The starting design, an antibody Fv, had no reliably predicted position on its target, the omega subunit of DNA-directed RNA polymerase from Campylobacterales. All structures and binding outcomes described here came from computational prediction and were not measured.

Target sequence: MERLEERISRALKQVDNDRYVLAIAVGQRADELSKGAKPLLSQNTQKMKYTDIAIDEIASGLLKINGFTDKK

Starting design: VH: QVQLQQSGPRLVRPSQTLSLTCAISGDSISNSDYAWSWIRQSPSRGLEWLGRTYYSSSWKNYYAVSVKSRITVNPDTSRNQFTLQLNSVTPEDTALYYCARNDRRSTDLNGFDYWGQGTLVTVSS VL: QSALTQPASVSGSPGQSITISCTGTSSDIGGFDLVSWYQQHPDKAPKVLLYDVSKRPSGVSSRFSGSKSGNTASLTISGLQAEDQADYHCSSVDSDYSFVFGGGTKLTVL

Folding the sequences together gives this model.
Amino acid sequence: MERLEERISRALKQVDNDRYVLAIAVGQRADELSKGAKPLLSQNTQKMKYTDIAIDEIASGLLKINGFTDKK
Amino acid sequence: QVQLQQSGPRLVRPSQTLSLTCAISGDSISNSDYAWSWIRQSPSRGLEWLGRTYYSSSWKNYYAVSVKSRITVNPDTSRNQFTLQLNSVTPEDTALYYCARNDRRSTDLNGFDYWGQGTLVTVSS
Amino acid sequence: QSALTQPASVSGSPGQSITISCTGTSSDIGGFDLVSWYQQHPDKAPKVLLYDVSKRPSGVSSRFSGSKSGNTASLTISGLQAEDQADYHCSSVDSDYSFVFGGGTKLTVL
């Protein structure tokens, strides 16, 4: 199993290495999961925390992260 | 030592555009480790974050929902500075305006670690 | 009106401990562990005291500590000193990819 730090590093690459954006995206997705949203991972997630599921979904590129505006 | 030096007019008429400049020394505005923000302070609202710009492959911006329709934050790499433009101002935009830096990539995010000196802008006819 | 709620003022005597609260919602303090606290002396820019709820930057006294429970963050100042008299501001990220602040708390050292 990949270490948490390595999974977070891959997730950071999906959000421009912005730790504020990552923290917000993880929190929002974990909240969705806690309210019954289906995990997007192909593995069994029954023993995973919602935040760990969210980190892995982002790290795997399974989520579209919104919240910034491109300029020039 | 990082320093943020602000400039701009202190009186703006209603409906006009408020423009402020923040010049950076001791770091580069294109340093991808940091974001460069405008924050204002008023007695009625306290501190309010307005928006930020940062460089990562391209220039990116985030703006507070409350001002998103009126705000632009522009980097200027040749002068190592960034500007605030806030359109269509009203007296409620009267505030002490700060520029500030925050770390966006470190495992220990230090909040807004460097601030400009502040510019009191009055919006009045 | 600020996005986060702080008491307008608190007071304490030298040597005592005081706590300043900062209450938000599940969309900010309750949803993320990215609370910061700032100290602001008169006519000065704010200075960061705590980040990530409870972490202190280098050079900040261990008399300052932070915690969070649910939608409320707390700053505790122990061993209160005269130089602690200042305004204190909390902040958090929110679900709109922005930063929000409390209205500030004036601390008076008696």
């Amino acid at each position: 199993m990949e270490r948490l730090e390595e999974r977070i590093s891959r997730a950071l690459k999906q959000v421009d290495n912005d730790r504020y954006v990552l923290a917000i995206a993880v929190g929002q997705r974990a909240d969705e999961l806690s309210k019954g949203a289906k995990p997007l991972l192909s593995q069994n997630t029954q023993k995973m925390k919602y935040t760990d599921i969210a980190i892995d979904e982002i790290a795997s590129g399974l989520l579209k992260i919104n919240g910034f505006t491109d300029k020039k | 030592q990082v320093q943020l030096q602000q400039s701009g007019p202190r009186l703006v008429r209603p409906s006009q555009t408020l423009s402020l400049t923040c010049a950076i020394s001791g770091d580069s505005i294109s340093n991808s480790d940091y974001a460069w923000s405008w924050i204002r302070q008023s007695p009625s609202r306290g501190l309010e974050w307005l928006g930020r710009t940062y460089y990562s492959s391209s220039w990116k911006n985030y703006y507070a929902v409350s001002v998103k329709s009126r705000i632009t934050v522009n980097p200027d790499t040749s002068r190592n500075q960034f500007t605030l433009q806030l359109n269509s101002v009203t007296p409620e935009d009267t505030a002490l305006y700060y520029c500030a830096r925050n770390d966006r990539r470190s495992t220990d995010l230090n909040g807004f670690d460097y601030w400009g000196q502040g510019t009191l802008v009055t919006v009045s006819s | 009106q600020s996005a986060l709620t702080q008491p307008a003022s608190v007071s304490g005597s030298p040597g005592q401990s005081i706590t300043i609260s900062c209450t938000g919602t599940s969309s900010d303090i309750g949803g993320f562990d990215l609370v910061s606290w700032y100290q602001q002396h008169p006519d000065k820019a704010p200075k960061v005291l705590l980040y990530d709820v409870s972490k202190r930057p280098s050079g900040v006294s261990s008399r300052f500590s932070g915690s969070k429970s649910g939608n409320t963050a707390s700053l505790t100042i122990s061993g209160l000193q005269a130089e602690d008299q200042a305004d204190y501001h909390c902040s958090s990220v929110d679900s709109d990819y922005s930063f929000v602040f409390g209205g500030g708390t004036k601390l008076t050292v008696l």

Antibody residues are labelled VH or VL and numbered sequentially along each chain; unlabelled residues belong to the target. Each step was applied to, and compared with, the best design so far.

Step 1 paired VH K60Y with VH N61S in CDR-H2, where neither original residue had assignable contacts. The pair was predicted to be damaging and was dropped. The antibody's placement remained uncertain, leaving no structural explanation.

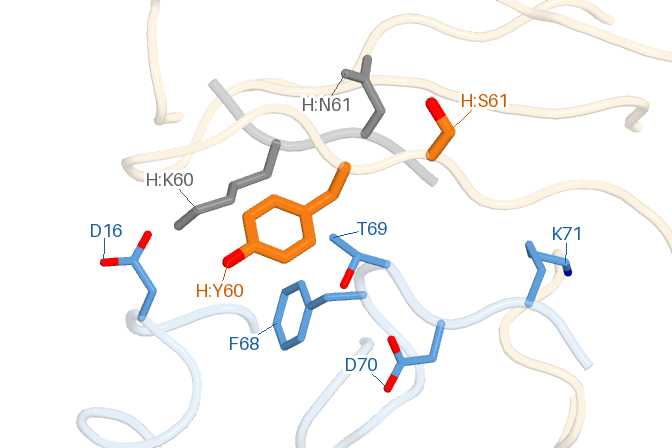
VH K60Y and VH N61S near target D16, F68, T69, D70 and K71, with old side chains gray, new ones orange and target residues blue. In every panel, a dashed line is a polar contact in that particular model; the text goes by what most predictions agree on, which may be fewer bonds.

Step 2 made the CDR-H3 replacement VH R104L, removing an arginine with no established partner. It was predicted to be tolerated, but brought neither a gain nor a defined placement and was not kept.

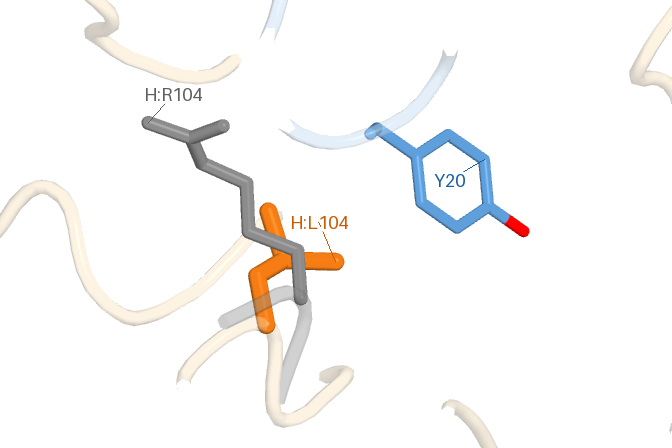
VH R104L near target Y20, with the earlier antibody superimposed on the variant.

Step 3 combined VH K60N with VL F32N in CDR-L1, again at positions without known contacts. The calculation disfavored the combination, and it was discarded. With the complex still undefined, the cause was unclear.

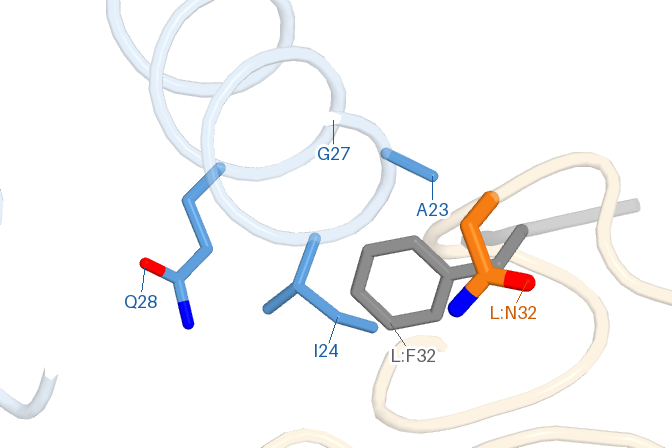
VL F32N with target A23, I24, G27 and Q28.

Step 4 introduced VL G31N at a CDR-L1 glycine that had no assignable partner. This replacement was predicted to be advantageous and was carried forward. The antibody now adopted a defined position, with VL N31 resting against D31. The new side chain may have supplied a polar contact surface, or losing glycine may have steadied the loop.

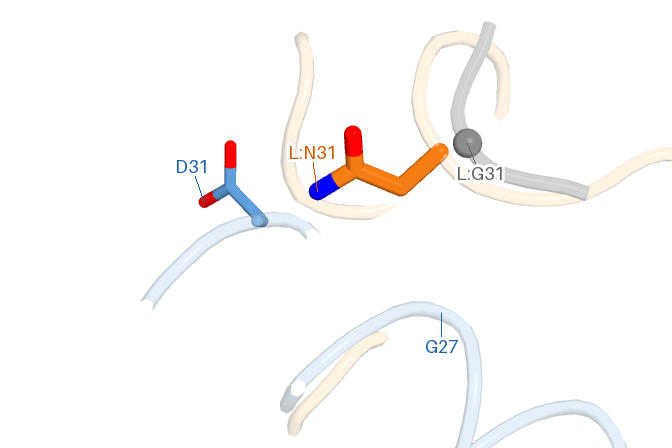
VL G31N with target G27 and D31.

Step 5 joined VH N61E to VL D96S in CDR-L3; neither old residue touched the target consistently. Together they were expected to help, and both were retained. VH E61 formed a backbone-to-backbone hydrogen bond with T69 and a salt bridge with K71, lying against both, while VL S96 found no lasting partner. Charge pairing with K71 was a plausible reason, although the replacements were not tested separately.

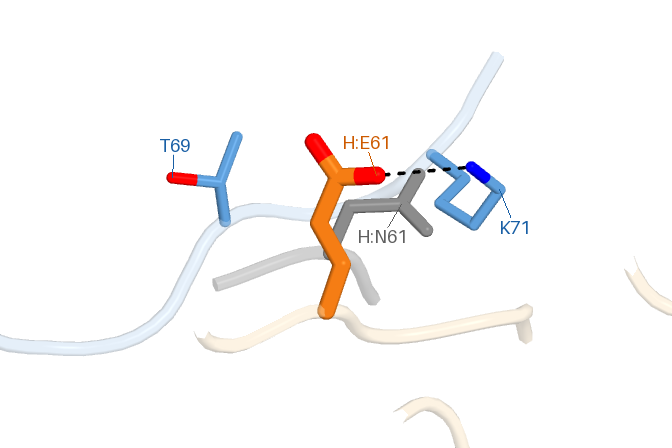
VH N61E with target T69 and K71.

In step 6, VL F32G removed a ring that lay against I24 and G27 on a target helix. The change was expected to hurt and was rejected. The antibody lost its defined placement, suggesting that the ring helped seat it on this nonpolar patch, where G27 left room for a bulky neighbor.

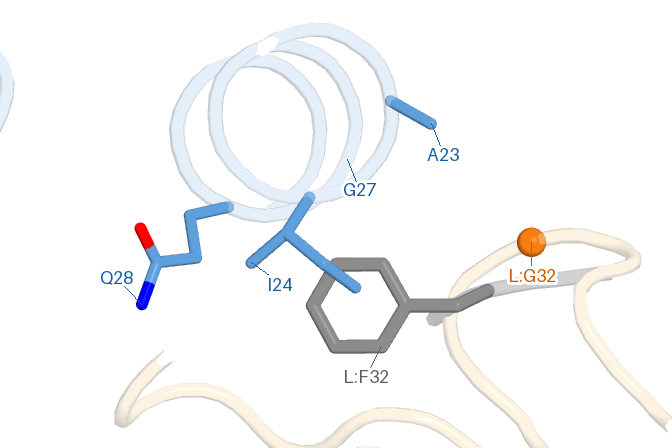
VL F32G with target A23, I24, G27 and Q28.

Step 7, VH Y54F, removed the hydroxyl from a CDR-H2 tyrosine that hydrogen-bonded to D16. The calculation strongly favored it, and it became the best design so far. VH F54 packed against F68. Elsewhere, VH S58 gained a hydrogen bond to D70 and the VH G111 backbone gained one to Y20, while VH Y62 left V21. Without its hydroxyl, the ring was probably free to settle against an aromatic partner, letting the surrounding loops fit better.

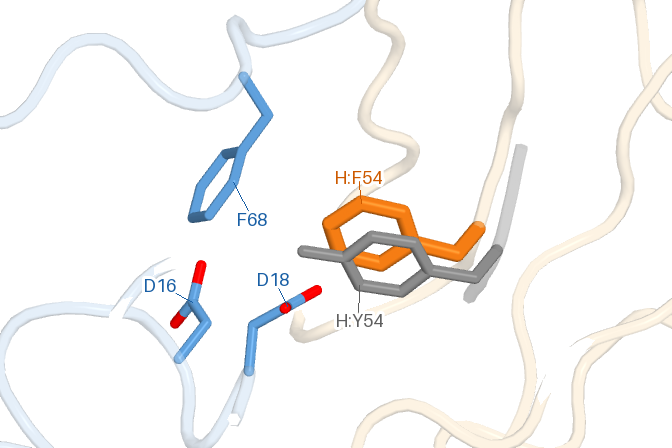
VH Y54F with target D16, D18 and F68.

Step 8 tested VH L109R in CDR-H3, where leucine rested on R19 and Y20. It was predicted to be damaging, so leucine stayed. The arginine made no persistent contact, perhaps because a positive side chain was a poor neighbor for R19.

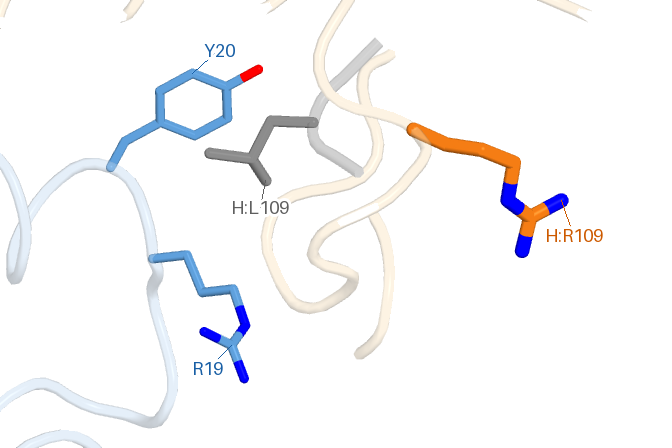
VH L109R with target R19 and Y20.

Step 9 repeated VH L109R at that R19 and Y20 contact and added VH N110Y, replacing an asparagine with no stable partner. This pair was disfavored by the calculation and set aside. VH R109 now lay against R19 and Y20, with a backbone hydrogen bond to Y20, which VH Y110 only grazed. VH R104 and VH R105 gained salt bridges to D16 as VH K60 lost its own. The contacts did not readily explain the result.

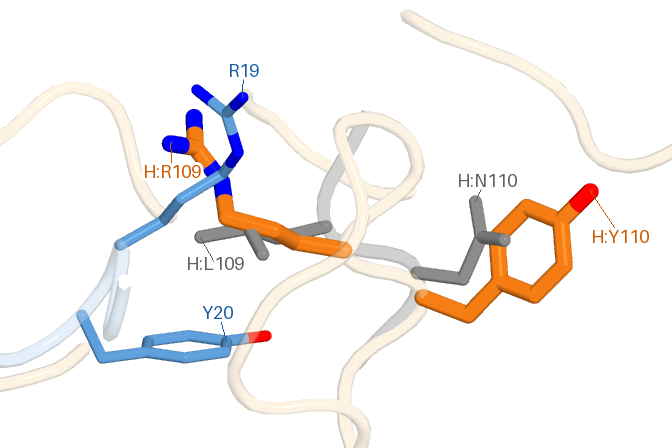
VH L109R and VH N110Y with target R19 and Y20.

Step 10 combined VH S106D with VL Y97H. The CDR-H3 serine only brushed R19, whereas the CDR-L3 tyrosine nestled against V21, I24, I65, N66 and G67. The pair was predicted to be severely damaging and was dropped. No reliable placement remained. A smaller, more polar ring may have suited that largely hydrophobic surface poorly, but the aspartate could also have contributed.

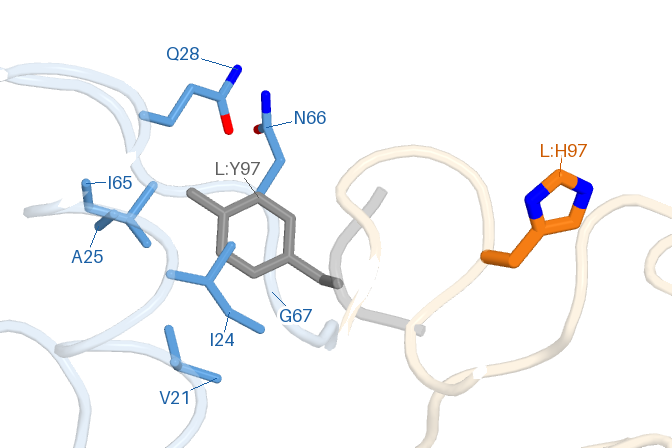
VL Y97H, superimposed on the earlier complex, with target V21, I24, A25, Q28, I65, N66 and G67.

Step 11 made VH S56D at a CDR-H2 serine lying against D16. It was expected to hurt considerably and was not kept. The aspartate instead touched and hydrogen-bonded to N17. VH K60 gained packing with D16 and VH Y62 with V21, but VH F54 left F68, VH P75 left K71, and the salt bridge from VH K60 to D70 broke. Repulsion from D16 likely displaced CDR-H2 from the target's C-terminal segment.

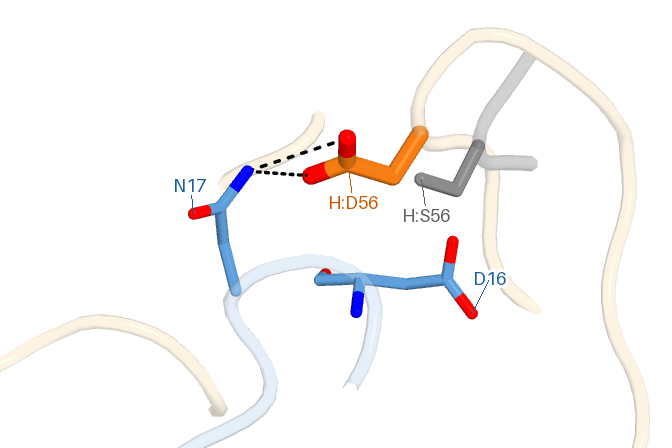
VH S56D with target D16 and N17.

Step 12 paired VH N102R with VH R104E in CDR-H3. The asparagine had scarcely touched Y20. The arginine packed and formed a salt bridge with D18, hydrogen-bonded to the D16 backbone, and shared a backbone-to-backbone hydrogen bond with R19. The variant was strongly disfavored by the calculation and discarded. Its position became uncertain, plausibly through charge reversal beside D16 and D18, although added bulk at VH position 102 may also have mattered.

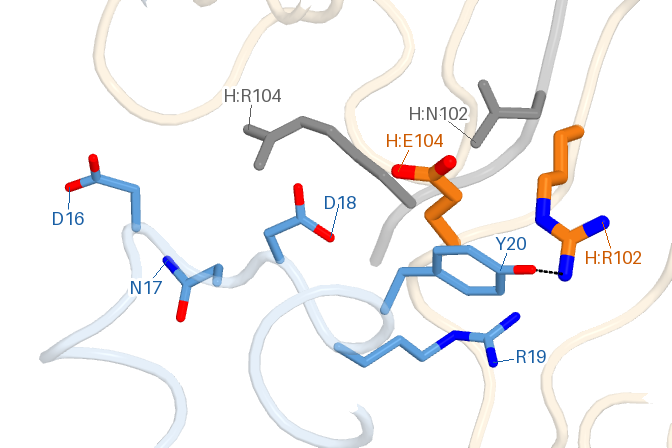
VH R104E and VH N102R with target D16, N17, D18, R19 and Y20.

Step 13, VH R104I, changed only the arginine that engaged D16, D18 and R19. This replacement was predicted to be damaging and was rejected. Isoleucine preserved the backbone bond to R19 and contacted D18 and Y20, but lacked the salt bridge and the bond to D16. VH F54 moved from F68 to D16 and D18, and VH S56 bonded to the D16 backbone, while VH K60 left F68 and VH P75 left K71. Arginine's polar contacts apparently mattered in this arrangement; leucine may have been tolerated in step 2 because no stable arrangement yet existed.

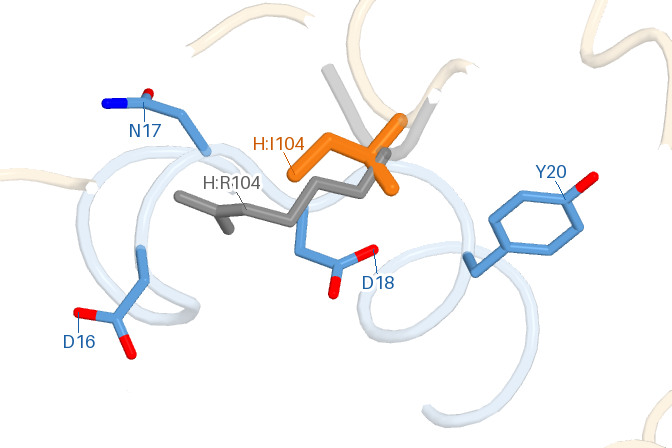
VH R104I with target D16, N17, D18 and Y20.

Step 14 introduced VL L34W and VL S95L. The CDR-L1 leucine had lightly touched Y20 and A23, and the CDR-L3 serine I24 and Q28. The two were expected to hurt substantially and were not retained. The antibody shifted, with VL W34 meeting I8, L12 and R19, and VL L95 meeting A23, V26 and G27. VH residues gathered around Y20, but VH K60 and VH R104 lost their bonds to D16. The extra bulk probably could not fit without moving the whole interface.

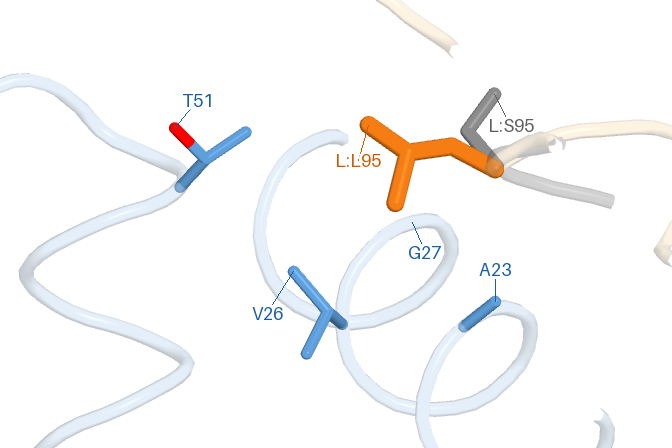
VL S95L with target A23, V26, G27 and T51, with the earlier antibody superimposed on the variant.

Step 15 combined VH E61N with VL N31A, replacing the glutamate that held T69 and K71 and the asparagine beside D31. The calculation strongly disfavored this pair, which was dropped. VH N61 merely skimmed F68 and T69, and VL A31 had no consistent contact. The antibody moved, separating VH F54 from F68 and VH K60 from F68 and D70. Both replaced residues may have acted as anchors, though their shares could not be separated.

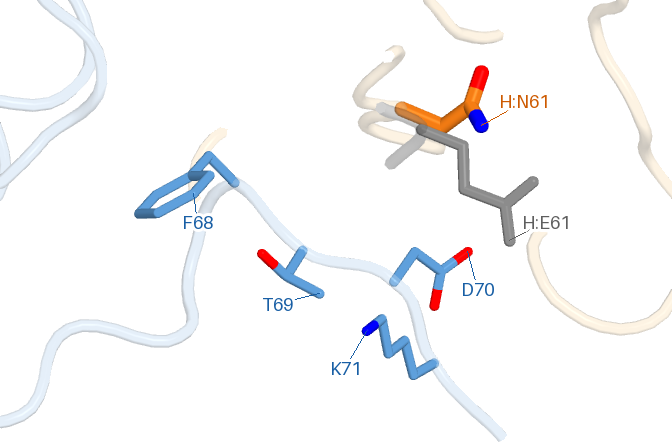
VH E61N with target F68, T69, D70 and K71.

Step 16 made VH F54H and VL F32M, replacing the ring on F68 and the ring on I24 and G27, respectively. The combination was predicted to be highly damaging and was rejected. VH H54 still met F68, but VL M32 lay against A23. VL D52 gained a salt bridge to R19, and VH R104 took over the D16 salt bridge from VH K60, which also left F68. Greater polarity beside F68, poorer coverage of the helix, or both could have been responsible.

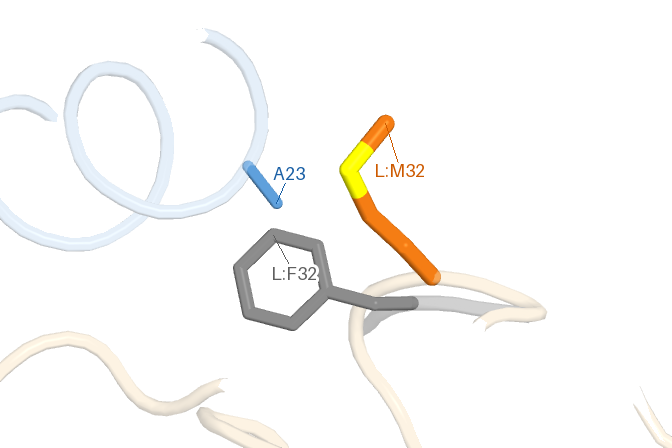
VL F32M near target A23, with the earlier antibody superimposed on the variant.

The best design overall came from step 7 and carried VH Y54F, VH N61E, VL G31N and VL D96S. The calculation favored it by a large margin over the start, with moderate confidence in the predicted interface.

Final design: VH: QVQLQQSGPRLVRPSQTLSLTCAISGDSISNSDYAWSWIRQSPSRGLEWLGRTFYSSSWKEYYAVSVKSRITVNPDTSRNQFTLQLNSVTPEDTALYYCARNDRRSTDLNGFDYWGQGTLVTVSS VL: QSALTQPASVSGSPGQSITISCTGTSSDIGNFDLVSWYQQHPDKAPKVLLYDVSKRPSGVSSRFSGSKSGNTASLTISGLQAEDQADYHCSSVDSSYSFVFGGGTKLTVL

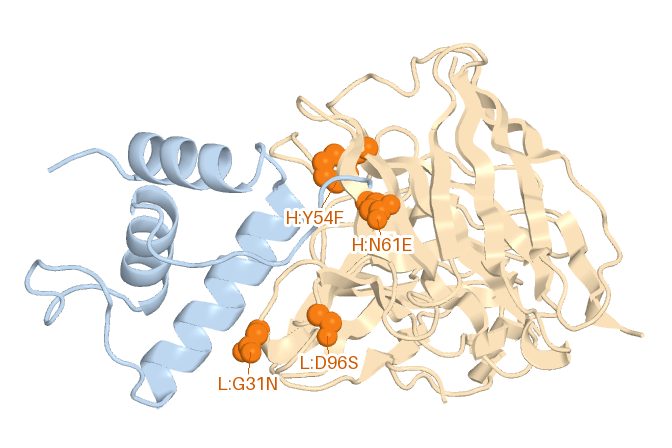
The whole final complex, with the target pale blue, the antibody pale orange and side chains differing from the start as orange spheres.

Overall, the predictions favored an antibody that held the target's C-terminal segment, its acidic D16 and D18 loop, and the adjoining helix together. Along the C-terminal segment, they favored a nonpolar ring at VH 54 against F68 and, on evidence from paired replacements, glutamate at VH 61 beside K71, supported by backbone hydrogen bonds from VH W59 and VH E61. The acidic loop was met by positive side chains at VH R52, VH K60 and VH R104, with a small, neutral residue at VH 56. The helix was covered by hydrophobic or aromatic side chains at VH L109, VL F32, VL V93, VL Y97 and VL F99, with asparagine at VL 31 beside D31. The predictions disfavored negative charge near D16 and D18, arginine at VH 109, loss of the VL F32 ring, and simultaneous enlargement of VL 34 and VL 95.